Substitutions in an antibody Fv modelled against ribosomal protein eL20

The target was large ribosomal subunit protein eL20 from Candidatus Nanopusillus sp.

Target sequence: MDKKVFRIKGVIVKRKLLRPKIKKEGLPTYRRVVITFERELVAVNEKDALEKIYSLYGGIHRVKRFQIKIKEIKEVPIEEVKDLQLKKFLLAIQNGEI

Starting Fv, with heavy (HC) and light (LC) chains each numbered sequentially: VH: QVQLVQSGAEVKKPGSSVKVSCKASGGSISEFLISWVRQAPGQGLEWMGWIFRPFEIDNYAQKFQGRVIITADESSNTAYMELNSLKSEDTAVYYCAKLKDKDEGEKNPYAYSGLAIWGQGTMVTVSS VL: DIVLTQTPLSLPVSLGDQASISCRSSQSLVSKSGKNRLHWYLQKPGQSPKLLIYKASNRFSGVPDRFSGSGSGTDFTLKISRVEAEDLGVYFCSQNIRSPIITFGAGTKLELK

Here is the predicted structure of the unmutated complex.
């Protein structure tokens, strides 16, 4: 299968507890928090890339799929990859070093 | 020092699947490039595929594409190789192996060569 | 695909002999960085393969200096200056010039006469 590098930009919408009044009765107070992200990853197509994004933030950050809003997804050539560790790994493959 | 210990021998019927485990010690499997290599009785070595967990990259030999799934579980420090739709010609010893670490002074931290650490092998027998 | 041809397939020796094993590649194994992507393994009877030589000429850690590798491009040689009983087994060459693909030669069995 042909593997490609995708750059995905988006936002994560969370609810952040502002201040719990542990010793007082009352409803907790929340606010909307918007976190931007930009990730580069290897996938066979855009659908595969998106599934990897959902898995990444769901597993580590406990973020549900509806909280993730994808703003941009595009394929990038190896020379344009910004993630230096990923770029070094891909160059090693391209150069026959792995 | 890194060691790879594999699951025990298995006897399987044609059409079934096998999942061989490869547990690492002395290092984190999340940092290793793990290859799977098999050897049919009296035959040479045949590369099946590898996984590199940090970037979720897996690659398979064309012969096995669609039948083999290589995975890793960081919480148990274990890699797995699952081979589906078994045939008698899949009878072999299956090895996991870790790629050699880079040489000192190598600029690219991922410029690996050769399979430096091997598991003990897992015999899989496929028979009626 | 890249074909690795090992010769001989069987090499009978007496202990103390010099041994020489050849691996020829159907295509050059010189990477973009100028390194030969050819490696040698020994599989002793009943054991897993062990890495001996990487990138044609570099001995892996713990490999005795009686083992040496040489060659470049398409022709490679593994030499054992003085064969010991522990050296008996099957020697495989391997290449990875076309990442991610790894291929192996058919093997050379080093055995007592």
């Amino acid at each position: 299968m042909d593997k490609k590098v995708f750059r995905i930009k988006g936002v994560i919408v969370k609810r952040k507890l502002l201040r719990p009044k542990i010793k007082k009765e009352g409803l907790p107070t929340y606010r909307r928090v918007v976190i931007t992200f930009e990730r580069e990853l290897v996938a066979v197509n855009e659908k595969d890339a998106l599934e990897k994004i959902y898995s990444l933030y769901g597993g580590i950050h406990r973020v549900k799929r509806f909280q993730i809003k994808i703003k941009e997804i595009k394929e990038v050539p190896i020379e344009e990859v910004k993630d230096l560790q990923l770029k070094k790994f891909l160059l090693a493959i391209q150069n026959g070093e792995i | 020092q890194v060691q790879l210990v594999q699951s025990g021998a298995e006897v399987k019927k044609p059409g079934s699947s096998v999942k061989v485990s490869c547990k690492a010690s002395g290092g984190s499997i999340s940092e290793f490039l793990i290859s799977w290599v098999r050897q049919a009785p009296g035959q040479g070595l045949e590369w099946m595929g590898w996984i590199f967990r940090p970037f979720e990259i897996d690659n398979y030999a064309q012969k096995f594409q669609g039948r083999v799934i290589i995975t890793a579980d960081e919480s148990s420090n274990t890699a797995y190789m699952e081979l589906n739709s078994l045939k008698s010609e899949d009878t072999a010893v299956y090895y996991c192996a870790k790629l050699k670490d880079k040489d000192e002074g190598e600029k690219n931290p991922y410029a690996y060569s050769g399979l430096a650490i091997w598991g003990q092998g897992t015999m899989v027998t496929v028979s009626s | 695909d890249i074909v690795l041809t090992q010769t001989p397939l069987s090499l009978p020796v007496s202990l103390g002999d010099q041994a020489s094993i050849s691996c020829r590649s159907s295509q050059s194994l010189v990477s973009k960085s100028g390194k030969n992507r050819l490696h040698w393994y020994l599989q002793k009877p009943g054991q897993s393969p062990k890495l001996l030589i990487y990138k044609a000429s570099n001995r892996f850690s713990g490999v005795p200096d009686r083992f040496s590798g040489s060659g470049s491009g398409t022709d490679f040689t593994l030499k054992i200056s003085r064969v010991e009983a522990e050296d008996l087994g099957v020697y495989f060459c391997s290449q990875n010039i076309r990442s991610p693909i790894i291929t192996f030669g058919a093997g050379t069995k080093l055995e007592l006469k």

Every structure and binding outcome here came from computation, not measurement.

The first mutant had glutamine in place of HC Phe55, glutamate in place of HC Asp58 and serine in place of HC Asn108. On the target, Phe55 had contacted Gln85, Leu86 and Phe89, Asp58 had formed a salt bridge with Lys3, and Asn108 had hydrogen-bonded to the Lys88 backbone. The mutant ranked far below the starting design, which remained the incumbent. It could not be placed reliably; lost hydrophobic contact at position 55 was one possible cause.

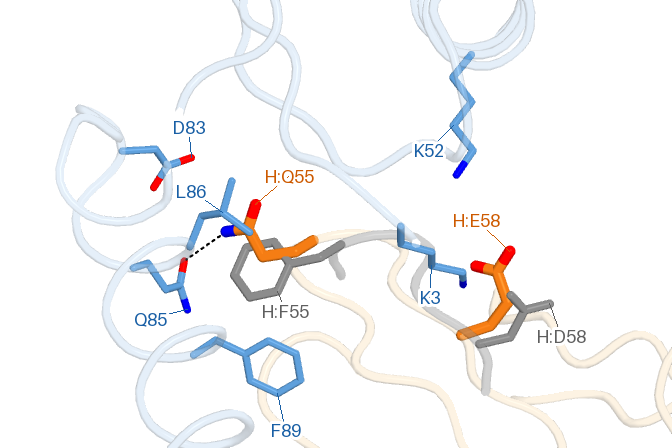
Glutamine at HC 55 and glutamate at HC 58 near target Lys3, Gln85, Leu86 and Phe89, with old side chains gray, new ones orange and target residues blue. Here and below, any dashes link polar atoms that lie close in one sampled model; a bond that most other predictions lack is treated as absent in the text.

Asparagine was tried in place of HC Ser113, which had no consistent target contact. The modelled interaction weakened. No dependable pose emerged, and the contacts offered no explanation.

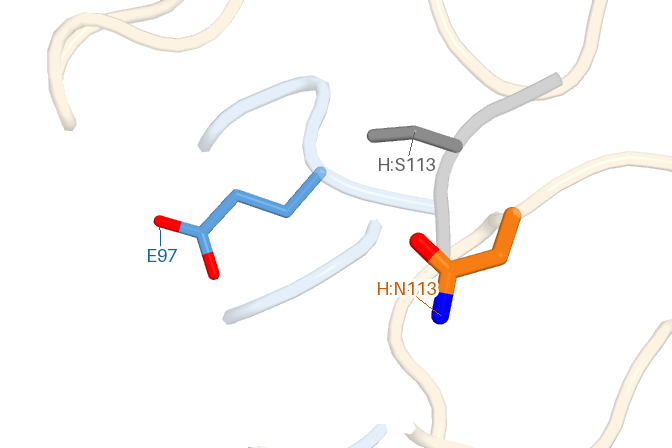
Asparagine in place of HC Ser113, with target Glu97.

Another mutant combined leucine in place of HC Phe55, serine in place of HC Asn108 and valine in place of HC Ala111, which had grazed target Glu97. It ranked lower, with an uncertain pose. Like the first mutant, it altered residues facing the target's Gln85–Phe89 helical stretch, but no single substitution could be blamed.

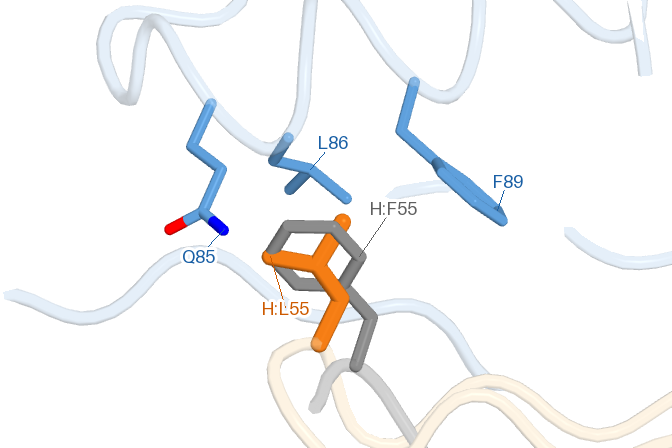
Leucine in place of HC Phe55, with target Gln85, Leu86 and Phe89.

Alanine was introduced in place of LC Pro100, a CDR-L3 residue without lasting target contact. The modelled interaction grew stronger, and this mutant became the incumbent. Ala100 lay against target Ile93 and Ile98. LC Ser99 lost its hold on those residues, while LC Lys32 gained a backbone hydrogen bond with target Asn95. Removing the proline ring may have let the loop settle a small methyl group against the isoleucines.

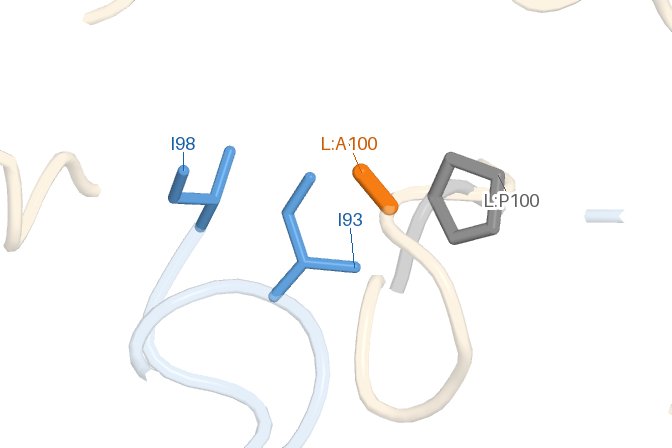
Alanine in place of LC Pro100, with target Ile93 and Ile98.

Phenylalanine in place of HC Asn59, which had rested against target Met1, ranked lower. The ring reached target Ile93 as well as Met1, but the bond between LC Lys32 and target Asn95 disappeared. The added bulk may have shifted the target.

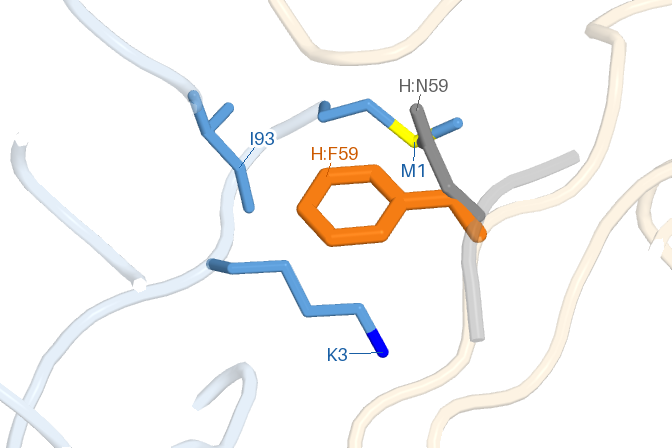
Phenylalanine in place of HC Asn59, with target Met1, Lys3 and Ile93.

Glutamine was then put in place of LC Arg37 in CDR-L1, which had hydrogen-bonded to the backbone of target Gly96 and Glu97. This mutant ranked higher and was carried forward. Gln37 touched the same residues without those bonds. HC Asn108 switched its hydrogen bond from target Lys88 to Glu97, and HC Tyr112 lost its backbone bond with Glu97. A shorter, neutral side chain perhaps fitted this loop more easily.

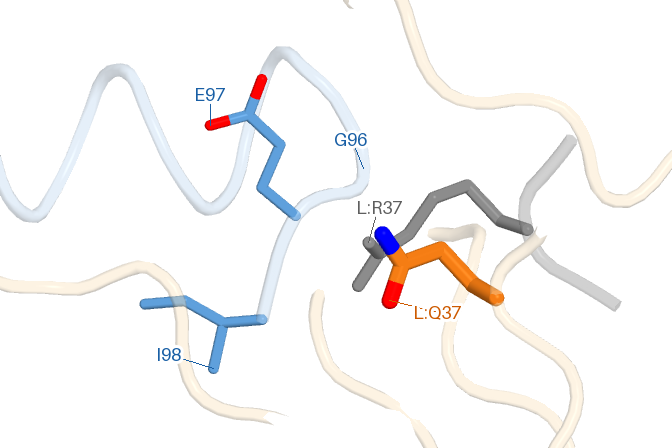
Glutamine in place of LC Arg37, with target Gly96, Glu97 and Ile98.

With tyrosine in place of that LC Gln37, the modelled interaction became much weaker. Tyr37 still touched target Glu97, but both it and LC Ser31 lost contact with Gly96. Although contacts formed elsewhere, a rigid ring probably suited this spot poorly.

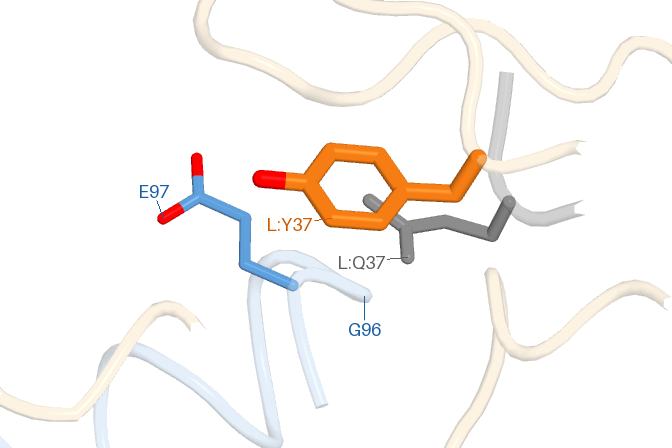
Tyrosine in place of LC Gln37, with target Gly96 and Glu97.

Glutamate was tested in place of HC Phe52, a CDR-H2 residue lying against target Phe89. The mutant ranked far lower and had no reliable pose. A carboxylate is costly to bury and was unlikely to replace contact between aromatic rings.

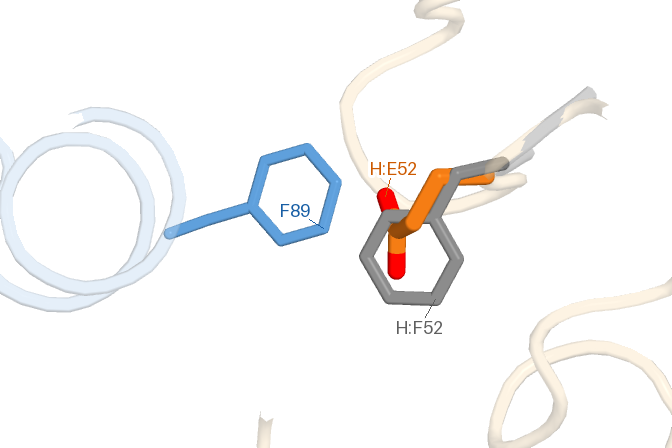
Glutamate in place of HC Phe52, with target Phe89.

The next mutant carried isoleucine in place of HC Phe55, leucine in place of LC Ile97 and asparagine in place of LC Ser99. Ile97 had touched target Gly96, and Ser99 had brushed target Met1 and Ile93. It ranked below the incumbent. The new residues largely kept the old partners, but HC Pro109 lost target Lys88 and LC Gln37 lost target Glu97. Small changes in shape may have loosened the fit.

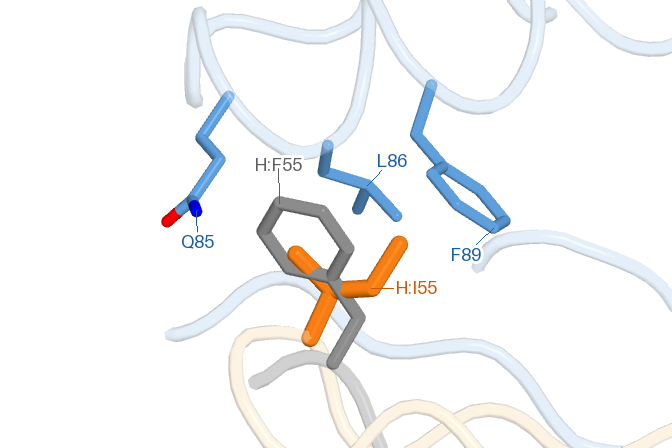
Isoleucine in place of HC Phe55, with target Gln85, Leu86 and Phe89.

Leucine in place of LC Ala100, then in contact with target Ile93, weakened the modelled interaction. Leu100 met target Ile98 instead. Hydrogen bonds to target Glu97 moved from HC Asn108 to LC Ser31 and Ser33, and HC Pro109 left target Lys88. The site appeared to prefer a small side chain.

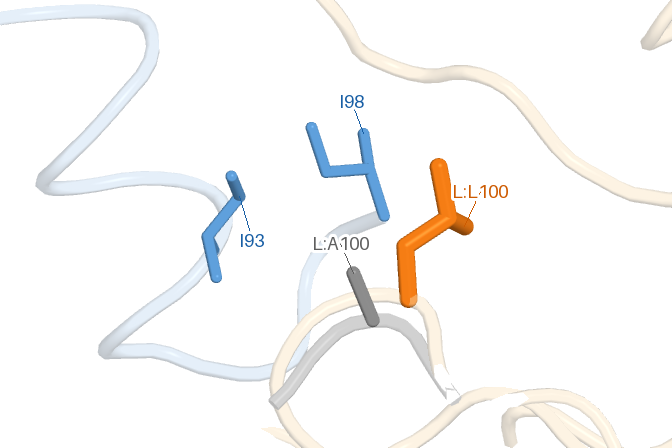
Leucine in place of LC Ala100, with target Ile93 and Ile98.

Tyrosine was placed at HC 108, where asparagine had hydrogen-bonded to target Glu97. The ranking was essentially unchanged, and the incumbent stayed. Tyr108 lay against target Ala92 and CDR-L1 took up hydrogen bonding to Glu97, while HC Leu33 lost target Phe89 and LC Gln37 lost target Gly96. Gains and losses seemed to cancel.

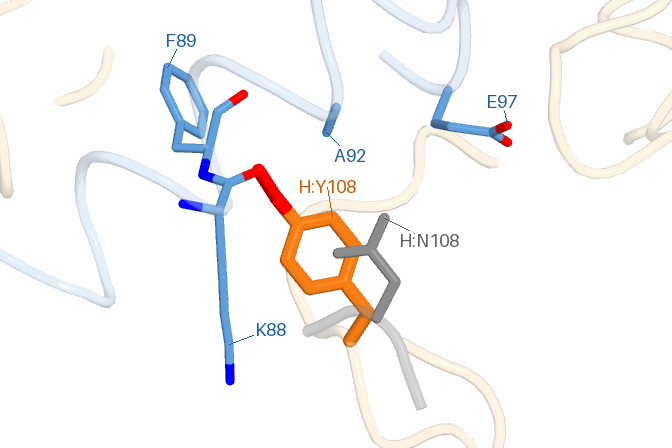
Tyrosine in place of HC Asn108, with target Lys88, Phe89, Ala92 and Glu97.

Arginine was substituted in place of HC Tyr112 in CDR-H3, which had contacted target Ile98. A stronger modelled interaction made this mutant the incumbent. Arg112 kept that contact and formed a backbone hydrogen bond with target Glu97. HC Asn108 returned from Glu97 to target Lys88 and HC Tyr110 regained contact with target Gln85, although LC Gln37 lost its contacts. Tyrosine had made the same backbone bond in some models, so arginine's flexibility or its charge near the acidic target terminus may have mattered more.

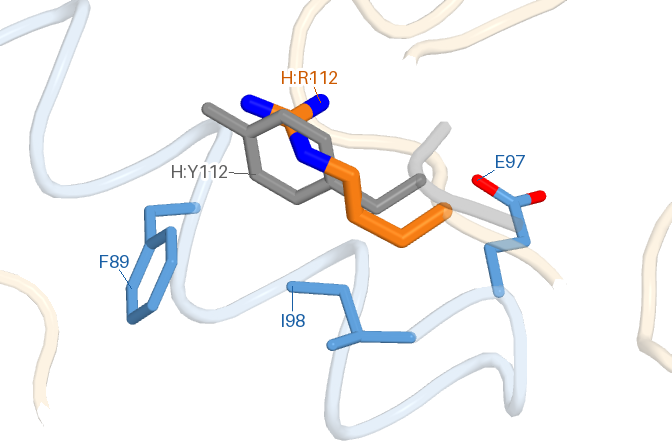
Arginine in place of HC Tyr112, with target Phe89, Glu97 and Ile98.

A further mutant had phenylalanine in place of HC Pro54, leucine in place of HC Glu56 and asparagine in place of LC Arg98. Only Glu56 had touched the target, lightly, at Lys52. The mutant ranked about level with the incumbent and was not kept. Leu56 made a backbone hydrogen bond to Lys52, but the other new residues found no stable partners, consistent with a peripheral role.

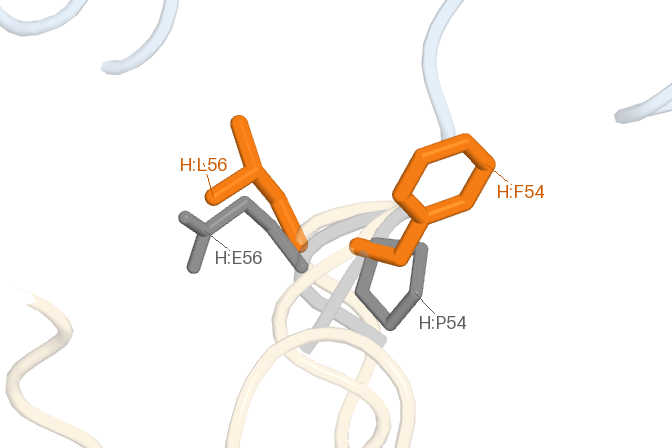
Leucine in place of HC Glu56 and phenylalanine in place of HC Pro54, with no target residue near enough to draw.

Glutamate in place of HC Asn59 was combined with glutamine in place of LC Ile97 and valine in place of LC Ser99. Asn59 and Ser99 had grazed target Met1 and Ile93, respectively, and Ile97 had rested on target Gly96. The modelled interaction weakened sharply. Without a trustworthy pose, the cause remained unresolved.

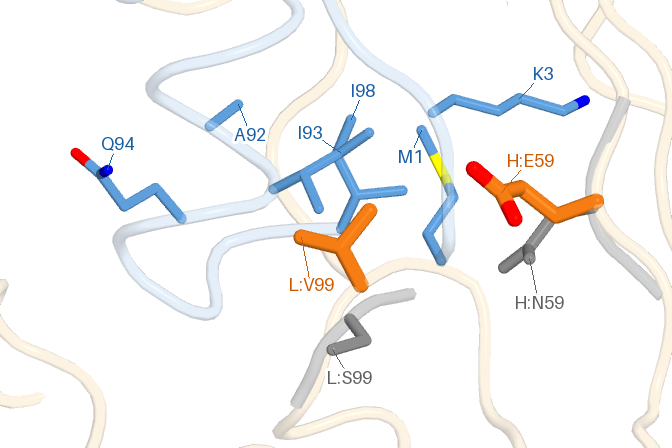
Valine at LC 99 and glutamate at HC 59, overlaid on the incumbent's pose, with target Met1, Lys3, Ile93 and Ile98.

Tyrosine was restored in place of HC Arg112, alongside leucine in place of LC Ser31 and asparagine in place of LC Ser99. On the target, Arg112 had engaged Glu97 and Ile98, Ser31 had touched Gly96, and Ser99 had skimmed Ile93. This combination ranked lower. Tyr112 kept arginine's contacts and Leu31 also reached target Glu97, but HC Asn108 and Tyr110 lost contact with target Lys88 and Gln85, respectively. This fitted the earlier preference for arginine without isolating it.

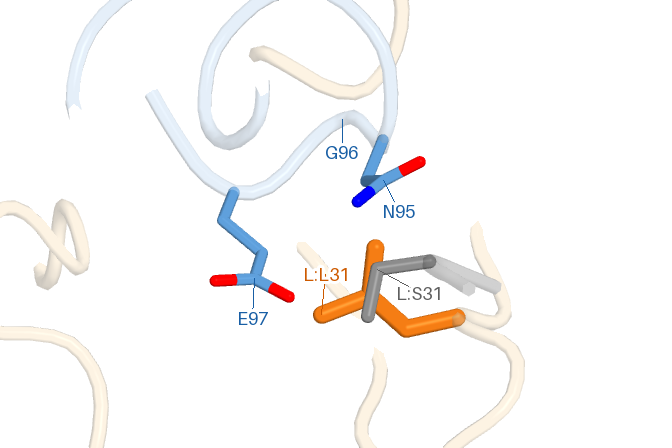
Leucine in place of LC Ser31, with target Asn95, Gly96 and Glu97.

Glutamate in place of HC Pro109 and glutamine in place of HC Tyr110 were tested with glutamine in place of LC Ile97. Pro109 had contacted target Lys88, Ile97 target Gly96, and Tyr110 target Gln85, Lys88 and Phe89, with a hydrogen bond to Gln85. The mutant fell far below the incumbent in rank. Its placement was uncertain; the polar replacements plausibly removed too much nonpolar surface.

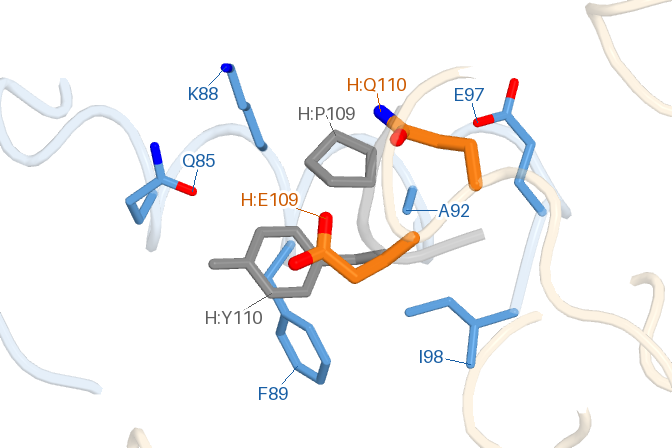
Glutamine at HC 110 and glutamate at HC 109, overlaid on the incumbent's pose, with target Gln85, Lys88 and Phe89.

Phenylalanine in place of HC Pro54 and leucine in place of HC Glu56 were tried again, with methionine in place of HC Ile57, which had contacted target Val42 and Phe89. The modelled interaction strengthened, and the mutant became the incumbent. Met57 kept those partners, Leu56 bonded through its backbone to target Lys52, and Phe54 brushed target Arg39. LC Ala100 gained a backbone bond with target Ile98, while LC Asn96 lost its bond there and HC Trp50 lost target Phe89 and Ile93. Flexible methionine may have fitted the hydrophobic patch better, but the earlier Phe54–Leu56 mutant had also altered LC Arg98, so its effect was not isolated.

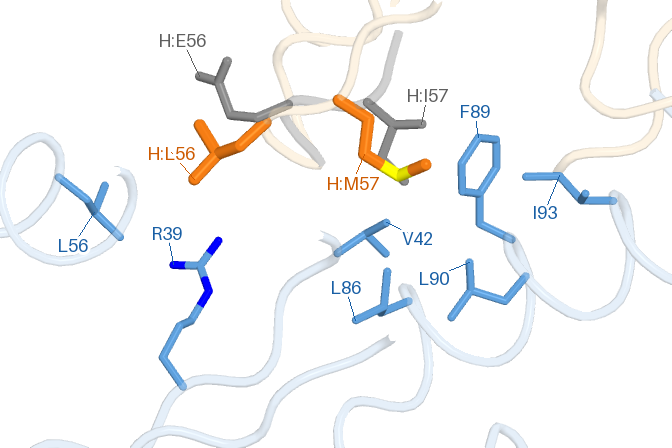
Methionine at HC 57 and leucine at HC 56, with target Arg39, Val42, Leu86, Phe89 and Ile93.

This design was the best overall, ranking far above the start with a confidently predicted interface. It retained HC Phe54, Leu56, Met57 and Arg112, and LC Gln37 and Ala100.

Final sequence: VH: QVQLVQSGAEVKKPGSSVKVSCKASGGSISEFLISWVRQAPGQGLEWMGWIFRFFLMDNYAQKFQGRVIITADESSNTAYMELNSLKSEDTAVYYCAKLKDKDEGEKNPYARSGLAIWGQGTMVTVSS VL: DIVLTQTPLSLPVSLGDQASISCRSSQSLVSKSGKNQLHWYLQKPGQSPKLLIYKASNRFSGVPDRFSGSGSGTDFTLKISRVEAEDLGVYFCSQNIRSAIITFGAGTKLELK

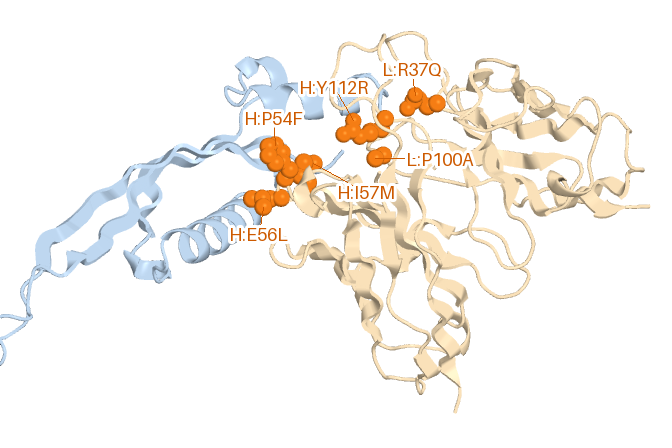
The final complex, with the target pale blue, the binder pale orange and side chains differing from the start as orange spheres.

The predictions favored a hydrophobic cluster around target Phe89, formed by HC Leu33, Phe52, Phe55, Met57 and Tyr110, with HC Asn108 and Pro109 against target Lys88. The target's Asn95–Ile98 tail was held by backbone hydrogen bonds from HC Arg112, LC Lys32 and LC Ala100. There the models preferred arginine at HC 112, a modest neutral side chain at LC 37 and a small one at LC 100. They argued against negative charge at HC 52, asparagine at HC 113, aromatic rings at HC 59 or LC 37, and leucine at LC 100. Replacing HC Phe55, Pro109, Tyr110 or LC Ile97 also looked unfavorable, although these were only altered alongside other residues.